Side-chain swaps in a minibinder against a DUF2007 domain-containing protein

A methionine on a β-strand lay at the centre of the binding site, offering a flexible, nonpolar side chain around which a binder could close. It belonged to the target, a DUF2007 domain-containing protein from Bdellovibrionota, which was paired with a helical minibinder of 74 residues. All structures and effects on binding described here were inferred by computation, and none was measured.

Target sequence: MEGAVDRFVVITTTSEQVLANKTCQAIEDAGIPVMLDHRQIGSGQRFASGFRVLVPSQHSQTAQRLAQATSSAYYVTSATSAI

Starting binder: PSEEEIVRIIMRGLRREFRRRGGALGPTAVFEFAIQTIQQLAPSVSEEEVNEILRRVFRRWNRLEERYRERRAQ

This is the structural model for those sequences.
């Protein structure tokens, strides 16, 4: 019976493919199913890439913590001289 | 059926539908197809087994979708 895995939820979004990939890697390393959804945001002449990271709802809290830690580490690297 | 066979069957159906829709197959549809297929083939599997099957399917799906996206970007 699949009652515990009812929904697939977005836990974070980003426009940066490198961050999205690192986030998915961290979640996979924790043994959590994770899916990366790439959407084009915008219309007309311009397209912006958007990445949505999704996990089963039962793992959302753990995945959110992993995503936040990944994001913090990612941006610390780009801001190392200021911190 | 083995977990490997279930994963293979799911991926075959997902690849077919992905091509049919020209790449317009989103994560909700992938998840629902995987769950429905597990229920048909092995309704008595544990939640741990479902989780492992999903993890393996999603990993392969992410690679497939990435390859399609790269091809379209050219």
């Amino acid at each position: 019976m699949e009652g515990a895995v009812d929904r697939f939820v977005v836990i974070t979004t980003t426009s940066e493919q490198v961050l999205a990939n690192k986030t998915c890697q961290a979640i996979e390393d924790a043994g959590i199913p994770v899916m990366l959804d790439h959407r084009q945001i915008g219309s007309g002449q311009r397209f912006a890439s958007g990445f949505r990271v999704l996990v089963p709802s039962q793992h959302s809290q753990t995945a959110q913590r992993l995503a936040q830690a990944t994001s913090s580490a990612y941006y610390v690297t780009s801001a190392t001289s200021a911190i | 059926p083995s977990e490997e066979e279930i994963v293979r069957i799911i991926m075959r159906g997902l690849r077919r539908e992905f091509r049919r829709r020209g790449g317009a197959l989103g994560p909700t549809a992938v998840f629902e197809f995987a769950i429905q297929t597990i229920q048909q083939l092995a309704p008595s599997v544990s939640e741990e087994e479902v989780n492992e099957i999903l993890r393996r399917v999603f990993r392969r799906w992410n690679r497939l979708e990435e390859r399609y996206r790269e091809r379209r970007a050219q």

In the starting model, the binder's second and third helices surrounded this residue, Met35, and reached the target's Phe8 and Pro33 nearby. Each mutant was made from, and compared with, the best design so far, and all swaps were in the binder.

(1) R55Y/F58L/N62I altered helix 3, where Arg55 had rested on target Gly31 and Pro33, and Phe58 on Phe8, Pro33, Val34 and Met35. Asn62 had touched Met35 and hydrogen-bonded to the target backbone at Val34 and Leu36. The mutant was a poorer predicted binder and could not be placed reliably. An isoleucine side chain cannot form those hydrogen bonds and leucine covers less than phenylalanine, but the effects were not separable.

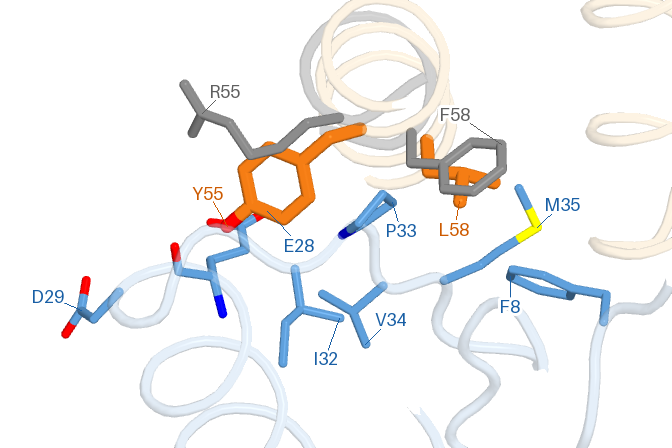
R55Y and F58L laid onto the earlier pose near target Phe8, Pro33 and Met35, with old side chains gray, new ones orange and target residues blue. In every panel, a dashed line is a polar contact in that particular model; the text counts only contacts that most of the models share.

(2) P27K/F31Y/N62P changed the backbone-bonding Asn62 and two helix 2 residues: Pro27, which had lain against target Met35, Asp37 and Leu54, and Phe31, against Val5 and Phe8. Predicted affinity fell, and no dependable pose emerged. Proline at 62 would remove the hydrogen bonds and could distort helix 3, although the other swaps may have contributed.

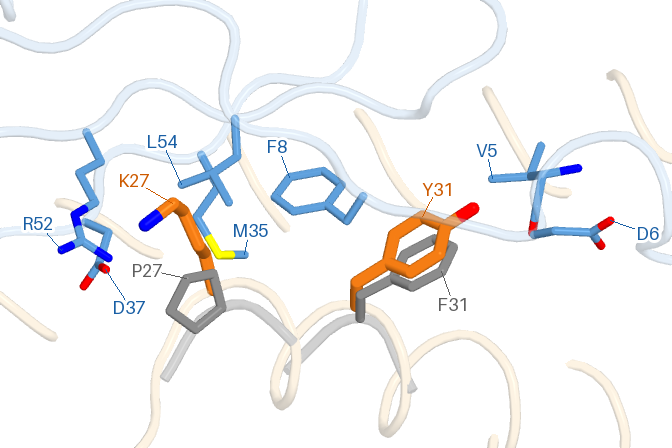
P27K and F31Y superimposed on the earlier pose, with target Phe8, Met35, Asp37 and Leu54.

(3) W61M replaced the helix 3 tryptophan that had leaned on target Met35. The swap was computed to be unfavorable, and the binding geometry became uncertain. A broad, rigid ring probably covered the target methionine better than a thin, flexible chain could.

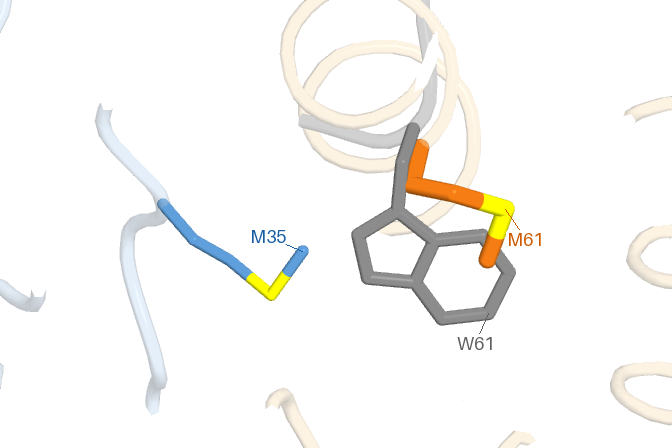
W61M laid onto the earlier pose beside target Met35.

(4) P43F/N62L combined a swap at loop residue Pro43, which had no lasting target contact, with replacement of Asn62, the partner of the target's Val34 and Leu36 backbone. Predicted affinity fell. The complex was not modelled with confidence, but leucine, though similar in size to asparagine, lacks its amide, so lost hydrogen bonds were again a plausible cause. An effect of the loop swap could not be excluded.

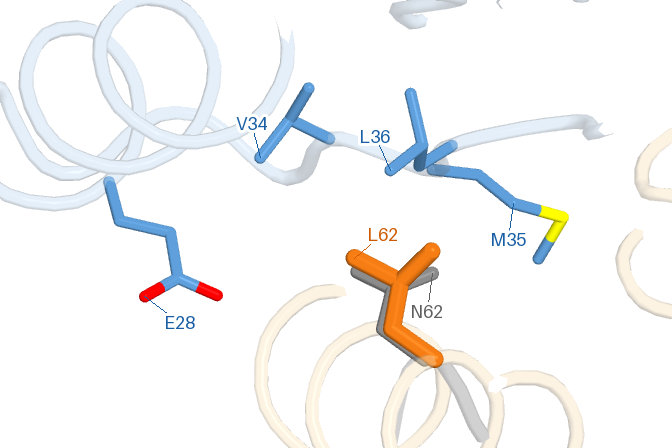
N62L superimposed on the earlier pose, with target Val34, Met35 and Leu36.

(5) E47M removed a charge from helix 3, at a glutamate that had only grazed target Ala4. This mutant was a poorer predicted binder, with no well-defined pose. So marginal a contact did not explain the loss.

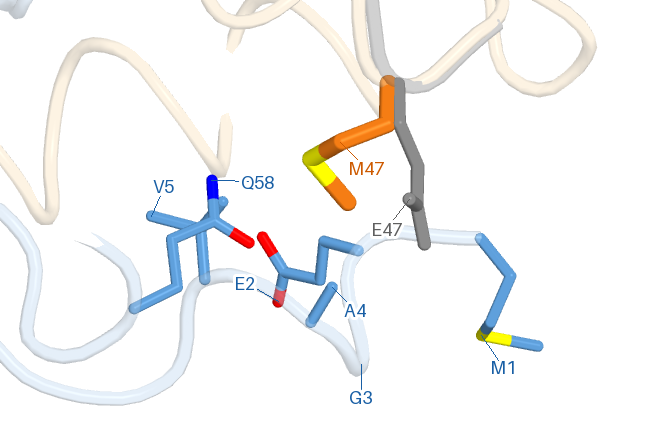
E47M laid onto the earlier pose near target Met1 to Val5 and Gln58.

(6) P27G/I35V trimmed two helix 2 residues: Pro27, seated on target Met35, Asp37 and Leu54, and Ile35, which had no regular target partner. The pair was computed to be unfavorable and left the binder's placement unresolved. Glycine may have given up both the packing surface and the rigidity of proline, though its effect was not isolated.

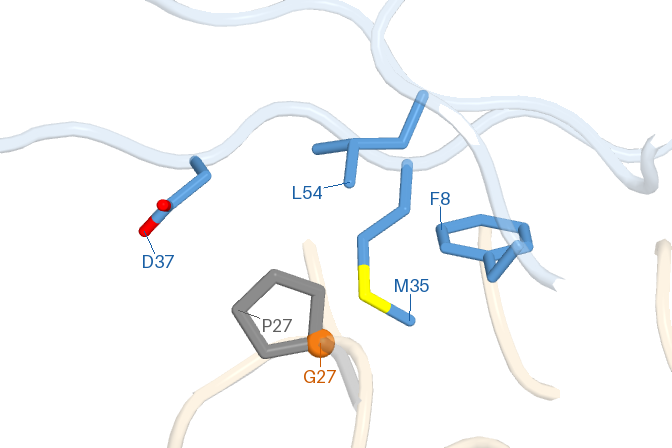
P27G superimposed on the earlier pose, with target Met35, Asp37 and Leu54.

(7) T28E/Q39H changed Thr28 and Gln39 of helix 2, neither of which had consistently touched the target. Predicted affinity rose sharply, and both swaps were carried forward. Glu28 formed a salt bridge with target Arg52, while His39 made no lasting contact. Elsewhere, binder Phe31 gained packing against target Pro56, and binder Asn51 a hydrogen bond to target His59. The charge pair beside the nonpolar patch was the likeliest source of the gain, although Glu28 was not tested alone.

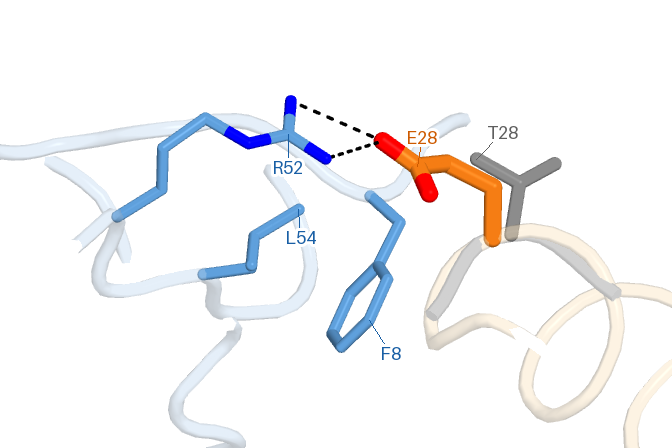
T28E with target Phe8, Arg52 and Leu54.

(8) W61F put a smaller aromatic ring where Trp61 had met target Met35. Predicted affinity was essentially unchanged, and tryptophan was retained. Phe61 still lay against Met35. Set beside W61M, this suggested that an aromatic face mattered more here than the full size of the indole.

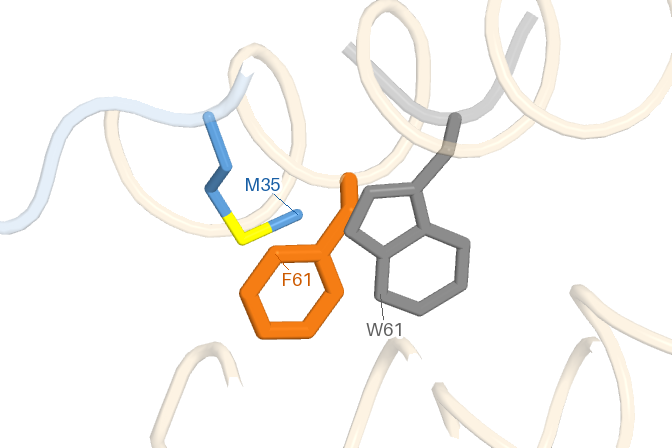
W61F beside target Met35.

(9) Q36R/V45I/V50E altered Gln36 in helix 2, Val45 in a loop and Val50 in helix 3, all without persistent target contacts. The mutant was a much poorer predicted binder and had no trustworthy pose. Interface contacts offered no explanation; a charge in place of nonpolar Val50 might have disturbed the binder's own fold.

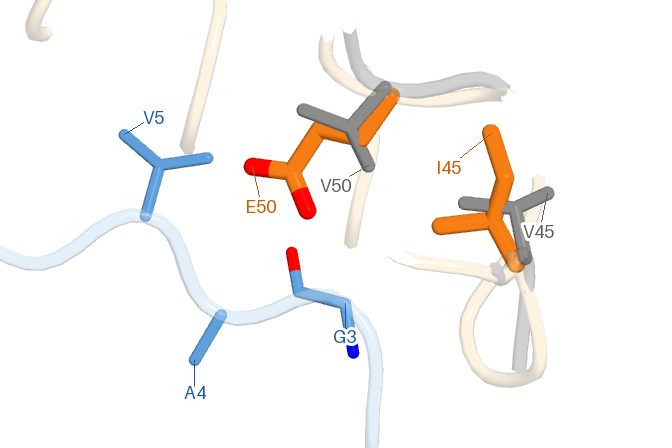
V50E and V45I laid onto the earlier pose near target Gly3, Ala4 and Val5.

(10) P27M/V45S/W61V replaced Pro27, then touching target Phe8, Met35, Asp37 and Leu54, together with the non-contacting Val45 and with Trp61, another neighbor of Met35. The combination was computed to be strongly unfavorable. No reliable complex was obtained, but losing both the compact proline and the aromatic ring could have opened the enclosure around Met35.

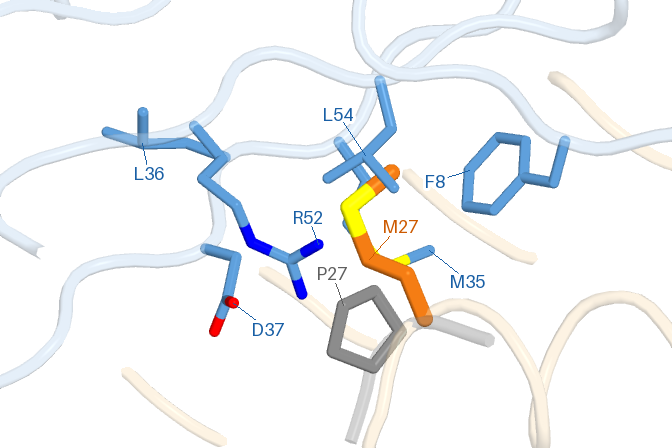
P27M superimposed on the earlier pose, with target Phe8, Met35, Asp37 and Leu54.

(11) R55N shortened the helix 3 arginine that had stretched along the target loop at Gly31, Ile32 and Pro33. Predicted affinity fell steeply, and the pose became uncertain. Since Arg55 had made packing contacts and no salt bridge, asparagine probably lacked the length and aliphatic surface to cover this loop.

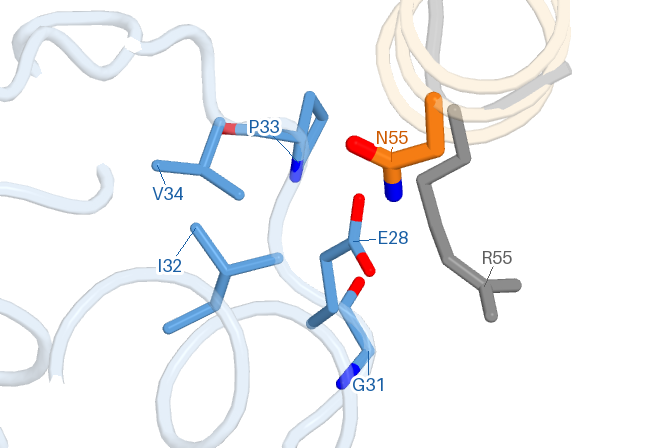
R55N laid onto the earlier pose beside target Gly31, Ile32 and Pro33.

(12) L54F/F58L/R69E spanned helix 3. Binder Leu54 had touched target Pro33, Phe58 had sat among Phe8, Pro33, Val34 and Met35, and Arg69 had packed against and hydrogen-bonded to target His38. The result was a far poorer predicted binder that could not be docked with confidence. Crowding at 54, loss of the ring at 58 and charge reversal at 69 were all possible causes.

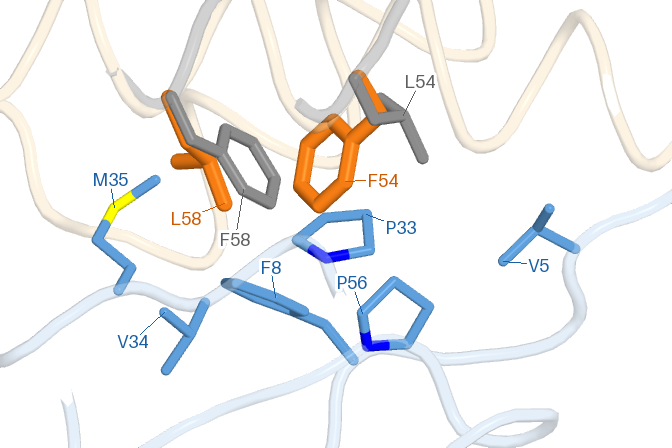
F58L and L54F superimposed on the earlier pose, with target Phe8, Pro33, Val34 and Met35.

(13) F58R exchanged only the phenylalanine lodged among target Phe8, Pro33, Val34 and Met35. It was computed to be highly unfavorable, and no new contacts could be assigned reliably. Burying a charge in this nonpolar patch would be expected to carry a large desolvation cost. Both mutants containing F58L had also fared poorly, consistent with a preference for the aromatic ring.

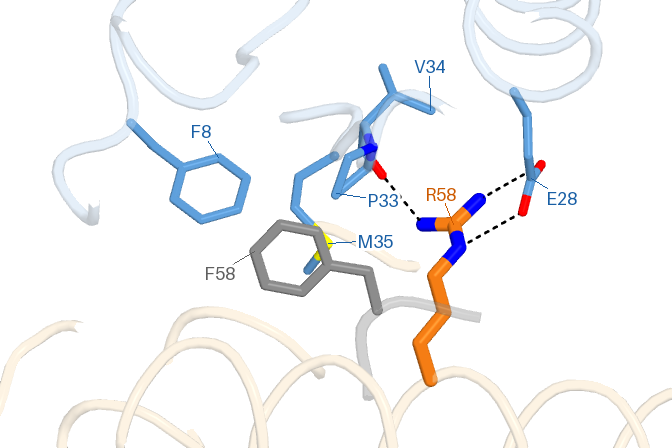
F58R with target Phe8, Pro33, Val34 and Met35.

(14) V7A/F31Y/S44H added a hydroxyl to Phe31, by then resting on target Arg7, Phe8 and Pro56, and changed Val7 in helix 1 and Ser44 in a loop, neither in steady contact with the target. Predicted affinity rose, and this became the best design so far. Tyr31 kept the same neighbors, while Ala7 and His44 stayed off the interface, so the contacts did not reveal which swap helped. The earlier loss with P27K/F31Y/N62P now seemed more likely to reflect the swaps at 27 and 62.

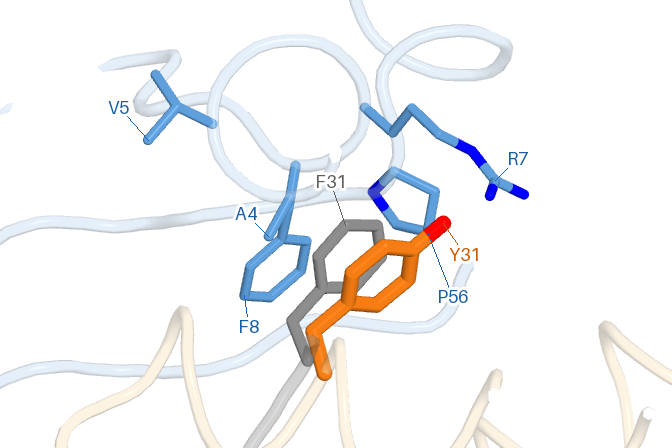
F31Y with target Arg7, Phe8 and Pro56.

(15) L54M substituted an unbranched chain for the binder leucine that had abutted target Pro33. The mutant was a poorer predicted binder. Met54 still reached Pro33, so no lost contact accounted for the result; the less flexible leucine may simply have fitted more snugly.

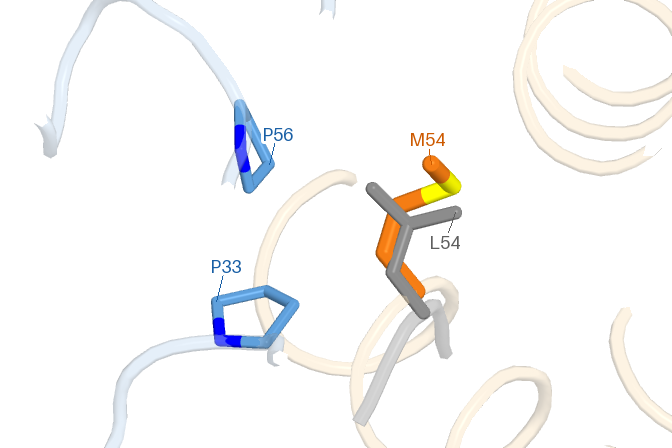
L54M with target Pro33 and Pro56.

(16) E65M replaced a helix 3 glutamate that had no stable target contact. The swap was computed to be favorable and was kept. Met65 made no stable contact either, and binder Tyr31 lost its packing against target Arg7, leaving the gain unexplained by contacts. Removing a negative charge between binder Asn62 and Arg69 might have helped indirectly.

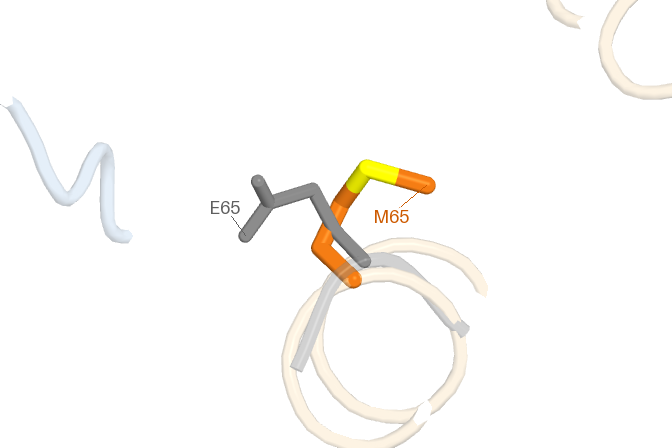
E65M, with no target residue close enough to be drawn.

The best design overall carried V7A/T28E/F31Y/Q39H/S44H/E65M. It was a far better predicted binder than the starting design, and its interface was modelled with confidence.

Final binder: PSEEEIARIIMRGLRREFRRRGGALGPEAVYEFAIQTIHQLAPHVSEEEVNEILRRVFRRWNRLMERYRERRAQ

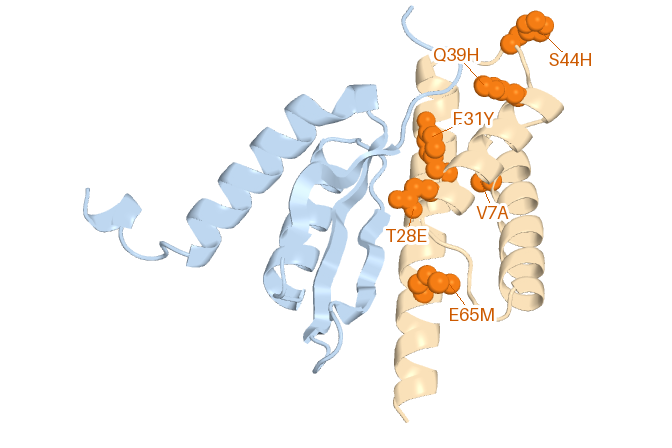
The final complex, with the target pale blue, the binder pale orange and side chains that differ from the start as orange spheres.

Taken together, the predictions favored a nonpolar enclosure for target Met35, Phe8 and Pro33. On the binder, this meant compact Pro27 and Val30, phenylalanine at 58, leucine at 54 and an aromatic ring at 61, where tryptophan and phenylalanine served about equally. The long Arg55 side chain covered the target loop from Gly31 to Pro33. Tyr31 lay against target Phe8 and Pro56 and, in the final model, hydrogen-bonded to the backbone of Asp6.

Around this core, the favored design placed polar partners: Glu28 for target Arg52, Asn51 for His59 and the Gly31 backbone, Asn62 for the Val34 and Leu36 backbone, and Arg69 for His38. None of these was varied alone, so their individual worth remained an inference. The single swaps argued against arginine at 58, a short polar residue at 55 and methionine at 47, 54 or 61. Less directly, the combined swaps argued against replacing Pro27 or removing the amide at 62. Every predicted gain left the central packing residues intact and came from changes at or beyond the rim of the interface.